# Designing a nanobody against Immunity protein 70

Target, Immunity protein 70 from Lachnospiraceae: MELYLAKTLDGMKKYGPIYDLSMEPAERVESYQFGFEENEWLLDNVIDGINAECDTLLDDGDYDFISADKCKALKDYLKKMDKSMIPSEYHEVIQKLIEFSDKAIEYGTGMAIDL

Starting nanobody, numbered sequentially along the chain: QVQLQESGGGLVQAGGSLRLSCAASGGTSSILATGWFRQAPGKEREFVAASRRRNGRTYYADSVRGRFTISRDNAKNTVYLEMNSLKPEDTAVYYCAAATGRTSRVWHEEEYAFWGQGTQVTVSS

Predicted structure:
């Protein structure tokens, strides 16, 4: 289960609106791995909001891509979450989602969520 | 053990239609995704389309998007590939494949453990 951040989209395989960022070297794609417990928590608490804000179709075991033009909405959604309602063990994955959304805007690329 | 049997291939004129079938047996409840791949002579096998069981989400190669439709009949344990507006470039052996492990990238053939024997589709000009 991973987050991917594209430093470039040049030469990436594409399936409709979905860029495949997996299996790319670190100079092209930054990745962040997370475990099964974080994955279940994201599915229960975050993913529906991401789908609504970013027009994605993420579910358990899905991969989807969020283009740079939707990463502001993603970041705004994540920042509006009540941090007191987020268990401390999930703060890192939320911070990474925000970090990747910011960088995707900066690079003009996008990010992927692999659940 | 999952077993897959393709059918419905054949010869068709350009602009025509075919419907491929992939009948599954043996442990079919363990199938999490079903995919269609194709291989033209002298080329590498390539992704065509896939369907996830859990949420019914479908995926298509850009070369077939809008022309091909993947669907499922749960009563028959069968997945279909409806191919419309066929082109000579669609000529290939079409393979059905099933994934029983967790897979998020249904376009990666290495994630599929079970494969059918293939069915030939030939599109004449």
């Amino acid at each position: 289960m991973e987050l991917y951040l594209a430093k470039t989209l040049d030469g990436m395989k594409k399936y409709g609106p979905i860029y495949d960022l997996s299996m790319e070297p670190a100079e092209r794609v930054e990745s962040y791995q997370f475990g099964f417990e974080e994955n279940e928590w994201l599915l229960d608490n975050v993913i529906d909001g991401i789908n609504a804000e970013c027009d994605t179709l993420l579910d358990d075991g899905d991969y989807d891509f969020i283009s740079a033009d939707k990463c502001k909405a993603l970041k705004d959604y994540l920042k509006k979450m009540d941090k007191s309602m987020i268990p401390s063990e999930y703060h890192e994955v939320i911070q990474k989602l925000i970090e990747f959304s910011d960088k995707a805007i900066e690079y003009g690329t996008g990010m992927a969520i692999d659940l | 053990q999952v077993q897959l049997q393709e059918s419905g291939g054949g010869l068709v004129q350009a602009g025509g239609s075919l419907r491929l079938s992939c009948a599954a047996s043996g442990g079919t409840s363990s199938i999490l995704a079903t995919g269609w791949f194709r291989q033209a002579p002298g080329k590498e096998r390539e992704f065509v389309a896939a369907s996830r069981r859990r949420n019914g989400r479908t995926y298509y190669a850009d070369s077939v998007r809008g022309r091909f439709t993947i669907s499922r009949d749960n009563a028959k344990n069968t997945v279909y590939l409806e191919m419309n507006s066929l082109k000579p470039e669609d000529t290939a052996v079409y393979y059905c494949a099933a994934a029983t492990g967790r897979t998020s990238r249904v376009w990666h053939e290495e994630e599929y453990a079970f494969w059918g024997q293939g069915t030939q589709v030939t599109v004449s000009s």

All structures and binding effects here are computed, and confirming them would take experiments.

## CDR3 and CDR2 around target Tyr63

The first design combines S104K, R105F and H108R in the binder's CDR3. Ser104 packs on target Asp62 and Tyr63 and hydrogen-bonds to Asp114. Arg105 lies against target Ser22 and Tyr63 and pairs with Asp114, while His108 hydrogen-bonds to target Asp20. This variant is predicted to perform worse than the reference, currently the starting nanobody. It has no reliable pose, so its new contacts are unknown.

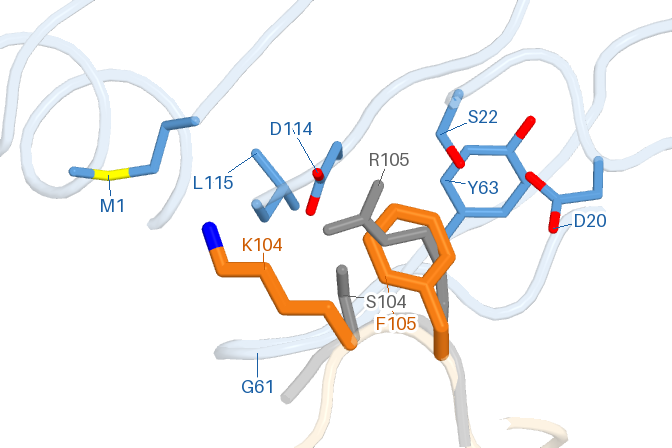
R105F and S104K near target Ser22, Tyr63 and Asp114, with old side chains gray, new ones orange and target residues blue. These views use one predicted model apiece and draw its polar contacts as dashes; only those that persist from model to model count as bonds in the text.

Next come R52S, R57Y and S104L. In CDR2, Arg52 forms a salt bridge with target Asp62, and Arg57 forms one with Asp64. Both also hydrogen-bond to the target backbone. The mutations weaken predicted binding greatly. The complex is uncertain, but losing two positive charges beside an acidic patch is a plausible cost.

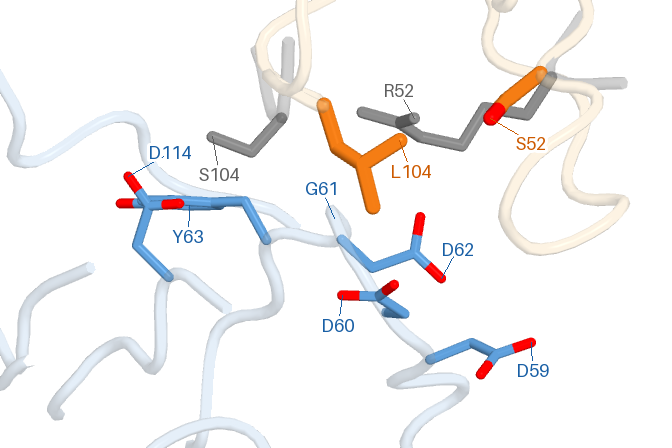
S104L and R52S laid onto the earlier design's pose, near target Asp62, Tyr63 and Asp114.

W107Y changes only the CDR3 tryptophan, which packs on target Tyr15, Ile18, Asp20 and Tyr63 and hydrogen-bonds to Asp20. The binding outlook is likely strongly negative. No dependable pose emerges. Presumably tyrosine's single ring cannot cover the same surface while placing a hydrogen-bond donor where the indole does.

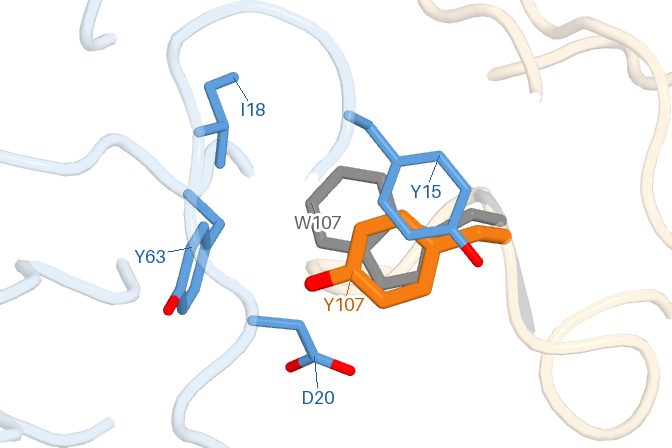
W107Y among target Tyr15, Ile18, Asp20 and Tyr63.

Another design joins R54Q and N55H in CDR2 with S104D. Arg54 pairs with target Asp59, and Asn55 hydrogen-bonds to target Asp62. The binder is predicted to bind worse. Its placement is unclear, though removing a positive charge and adding a negative one probably suits this aspartate-rich surface poorly.

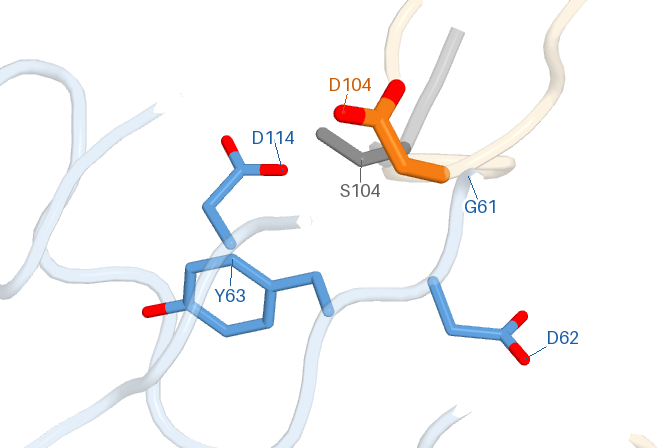
S104D beside target Asp62, Tyr63 and Asp114.

S104A, W107F and E111Q remove the serine hydroxyl, the indole NH and the charge of binder Glu111, which has no steady target contact. Incorporating them is expected to reduce affinity. The model cannot position this binder confidently. Neither alanine nor phenylalanine can supply the original side-chain hydrogen bonds, which may matter.

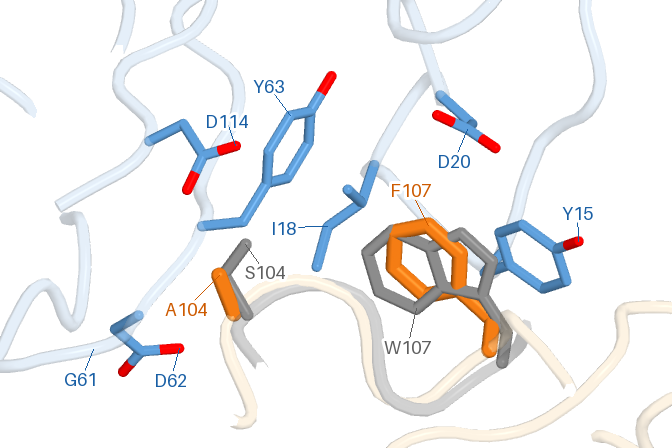
W107F and S104A near target Tyr15, Asp20, Tyr63 and Asp114.

## The arginines and the aspartate patch

R54K, R57N and R105Y replace the binder's partners for target Asp59, Asp64 and Asp114. The computed consequence is much poorer binding. With no trustworthy pose, chemistry is the only guide: lysine keeps one charge, but the other two salt bridges become impossible.

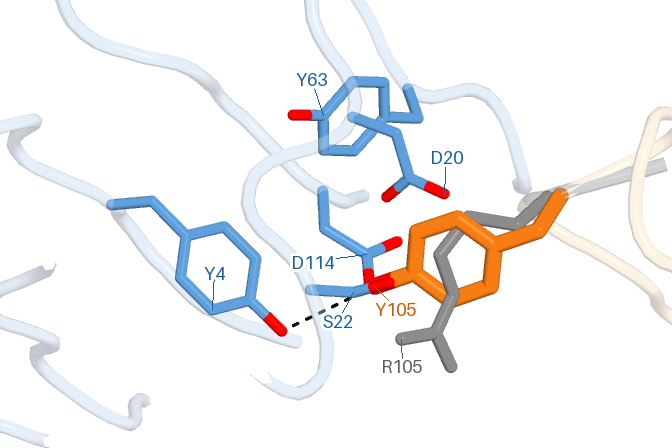
R105Y near target Asp20, Ser22, Tyr63 and Asp114.

Now take R57D, Y59N and R102Y. Arg57 faces target Asp64, and Tyr59 in CDR2 rests on target Ile18. Arg102 in CDR3 binds target Asp60 and the Leu115 backbone. This variant performs far worse than the reference in the predictions. Its geometry is unresolved, and repulsion between the new Asp57 and target Asp64 is one possible contributor.

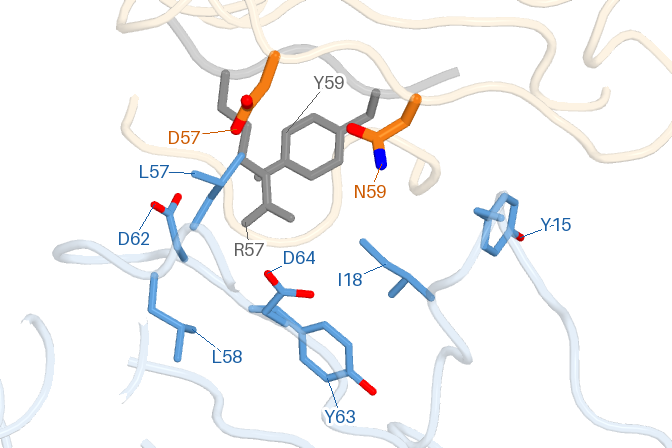
R57D and Y59N near target Ile18, Leu57 and Asp64.

R57K, S104K and W107F alter binder residues facing target Asp64, Asp114 and Asp20, respectively. Together they sharply weaken modelled binding, and no clear binding mode appears. Net positive charge rises here, so complementary charge alone does not seem sufficient.

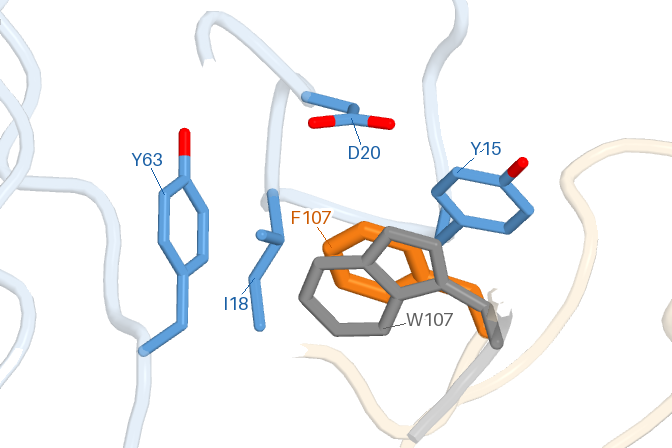
W107F beside target Tyr15, Ile18, Asp20 and Tyr63.

## Ser104 and its neighbors

S104R and W107F change two residues that pack on target Tyr63, and accompany A113D, at a binder position with no lasting target contact. The predicted outlook is strongly negative. The docking is too uncertain to read, but crowding at 104 and reduced aromatic surface at 107 could both contribute.

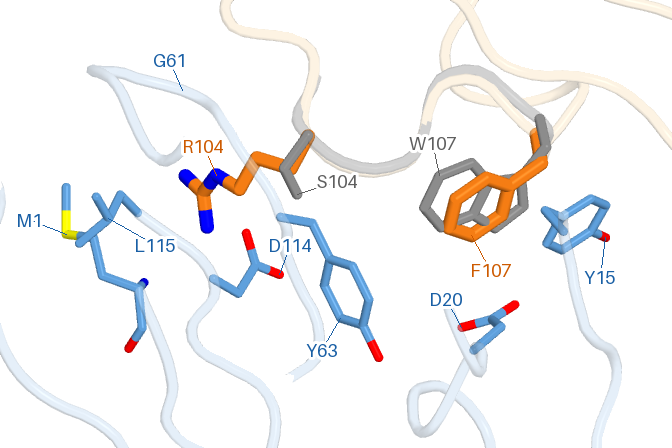
S104R and W107F near target Tyr15, Asp20, Tyr63 and Asp114.

R52Y, R57I and S104R replace the binder's links to target Asp62, Asp64 and Asp114. The binder is expected to bind much worse, with no convincing pose. An extra arginine in CDR3 apparently cannot stand in for the two in CDR2, and may be harmful itself.

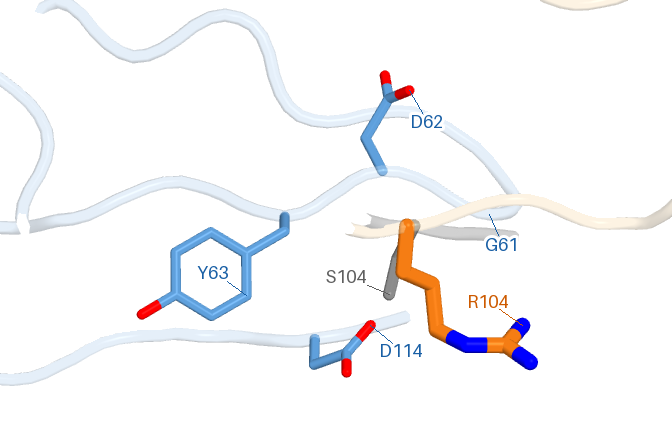
S104R beside target Gly61, Asp62, Tyr63 and Asp114.

G101S changes a CDR3 glycine with no steady hold on the target. It comes with S104N and W107F, at the contacts with target Asp114 and Asp20. Incorporating the three lowers predicted affinity, and the pose is unreliable. Every W107F design so far also mutates Ser104, so their costs cannot be separated.

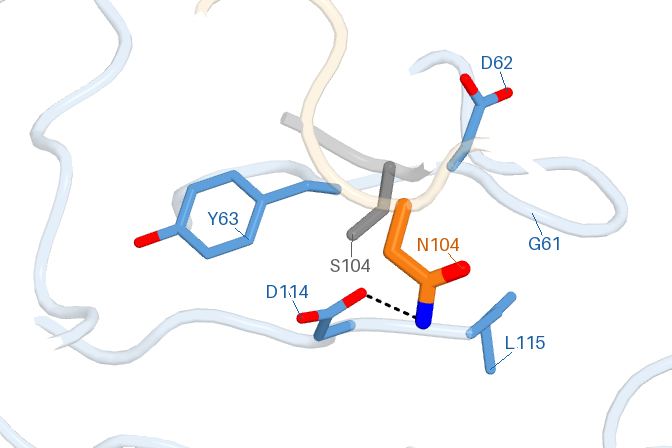
S104N near target Asp62, Tyr63 and Asp114.

R102P, S104W and R105K rework the CDR3 stretch that binds target Asp60 and Asp114. In the calculation, binding worsens. The new contacts cannot be assigned, although proline restricts the backbone and tryptophan needs far more room than serine.

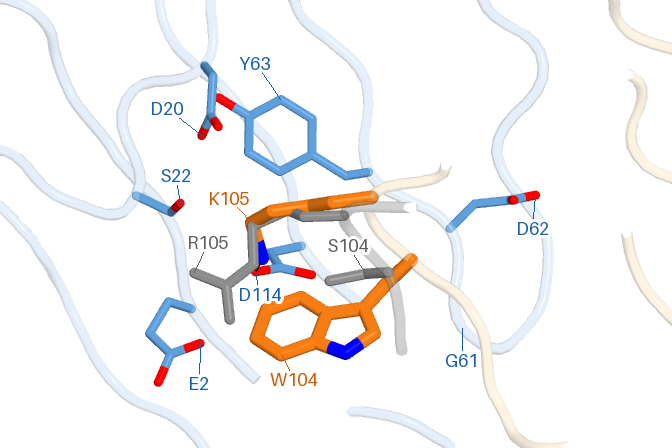
R105K and S104W near target Ser22, Tyr63 and Asp114.

S104K alone replaces the small residue lying against target Asp62 and Tyr63 and bonded to Asp114. This variant is predicted to perform far worse than the reference, again without a credible pose. Lysine looks attractive beside aspartates, but this site may favor a short hydrogen-bonding group over a long, flexible charge.

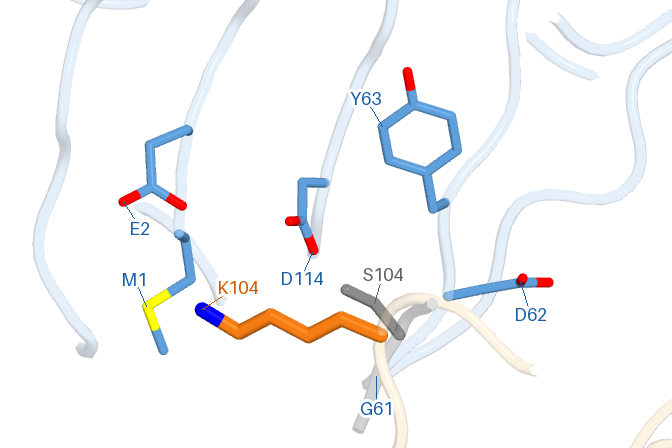
S104K near target Asp62, Tyr63 and Asp114.

## The target's Tyr15 to Ser22 loop

R53W, R105F and H108R leave Ser104 in place. Arg53 in CDR2 has no steady target contact. Arg105 touches target Ser22, Tyr63 and Asp114, and His108 binds target Asp20. The mutations strengthen predicted binding, and all three carry forward into the new reference.

Phe105 keeps the packing on target Ser22 and Tyr63 but gives up arginine's polar bonds. Arg108 forms a salt bridge with target Asp20 and a hydrogen bond to Ser22, while binder Arg102 switches from target Asp60 to Asp114. The arginines thus seem to take over Arg105's polar duties, leaving a ring to pack against the tyrosine. Ser104 loses its packing but gains a hydrogen bond to the target's Gly61 backbone, and Trp53 makes no steady contact.

No single mutation can be credited. The first design also has R105F and H108R, and S104K may have masked their value there, though R53W is another difference.

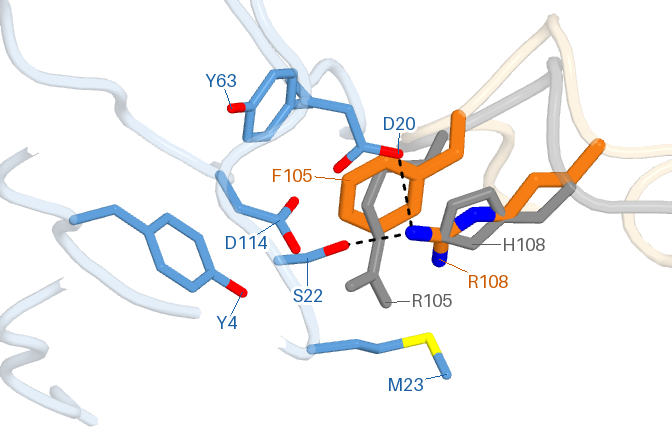
R105F and H108R near target Asp20, Ser22 and Tyr63.

On this reference, Y59V shrinks the binder residue resting on target Ile18. The binding outlook is likely positive, and the mutation joins the reference. Val59 packs on target Tyr15 instead. Binder Asn55 gains a hydrogen bond to the target's Leu57 backbone, and Arg57 adds bonds to target Asp62 and the Tyr63 backbone. Arg102 and Ser104 lose contacts with target Gly61. The compact valine may let CDR2 settle more snugly against the target.

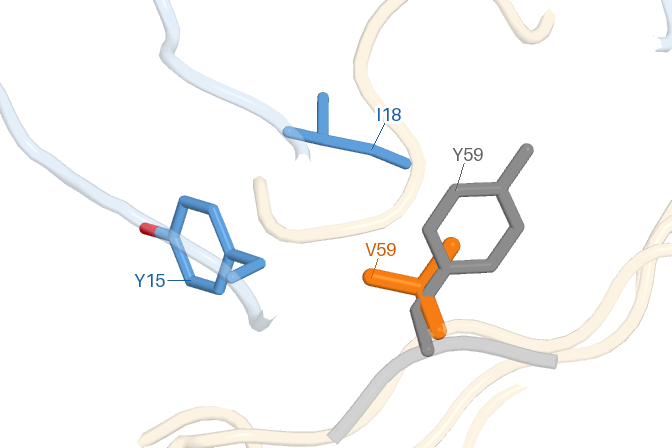
Y59V beside target Tyr15 and Ile18.

## The contact with target Asp114

S104K now goes into the updated reference, where Ser104 hydrogen-bonds to target Asp114. The binder is predicted to bind worse, so serine stays. Lys104 does form a salt bridge with target Asp114, and packs against it and Gly61. Binder Arg52 gains a hydrogen bond to the target's Asp60 backbone, while Thr103 loses one to the Gly61 backbone. These contacts do not clearly explain the decline. Desolvating the lysine or shifting the loop may cost more than the bridge returns.

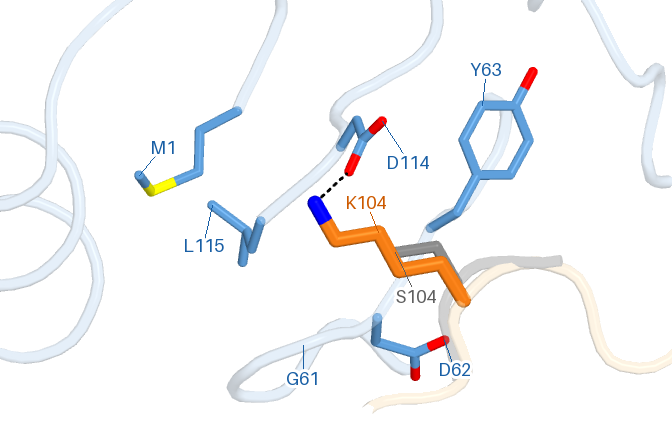
S104K near target Gly61, Tyr63 and Asp114.

## What this target wants

The best design carries R53W, Y59V, R105F and H108R. It is predicted to bind far better than the starting nanobody, with moderate confidence in the modelled interface.

Final sequence: QVQLQESGGGLVQAGGSLRLSCAASGGTSSILATGWFRQAPGKEREFVAASRWRNGRTVYADSVRGRFTISRDNAKNTVYLEMNSLKPEDTAVYYCAAATGRTSFVWREEEYAFWGQGTQVTVSS

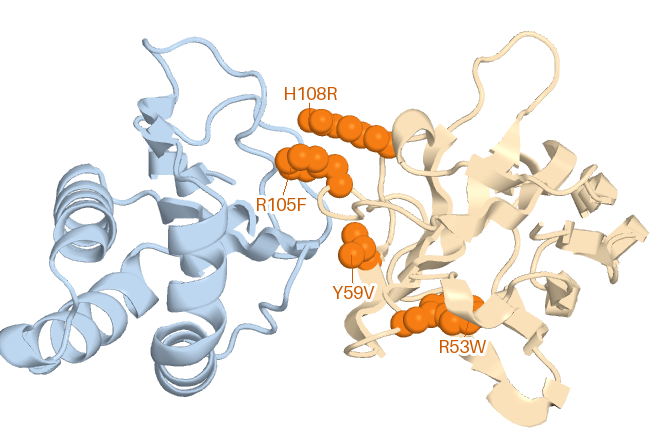
The final complex, with the target pale blue, the binder pale orange and side chains that differ from the start as orange spheres.

The predictions favor binder arginines at 52, 54 and 57, facing target Asp59, Asp62 and Asp64, with Asn55 adding hydrogen bonds. The evidence here is collective, because these positions only change in combination.

Around target Tyr15, Ile18 and Tyr63, they favor the broad indole of Trp107, which also bonds to Asp20. Compact Val59 and framework Phe47 both pack on target Tyr15. Phe105 against target Ser22 and Tyr63 and Arg108 against Asp20 are favored as part of a set that includes Trp53.

At binder position 104, they favor serine's small hydroxyl facing target Asp114. Every design that replaces it fares worse, although only lysine is tested alone. The predictions argue against shrinking Trp107, stripping the CDR2 arginines, placing acidic residues opposite the aspartates, and adding positive charge without regard to fit.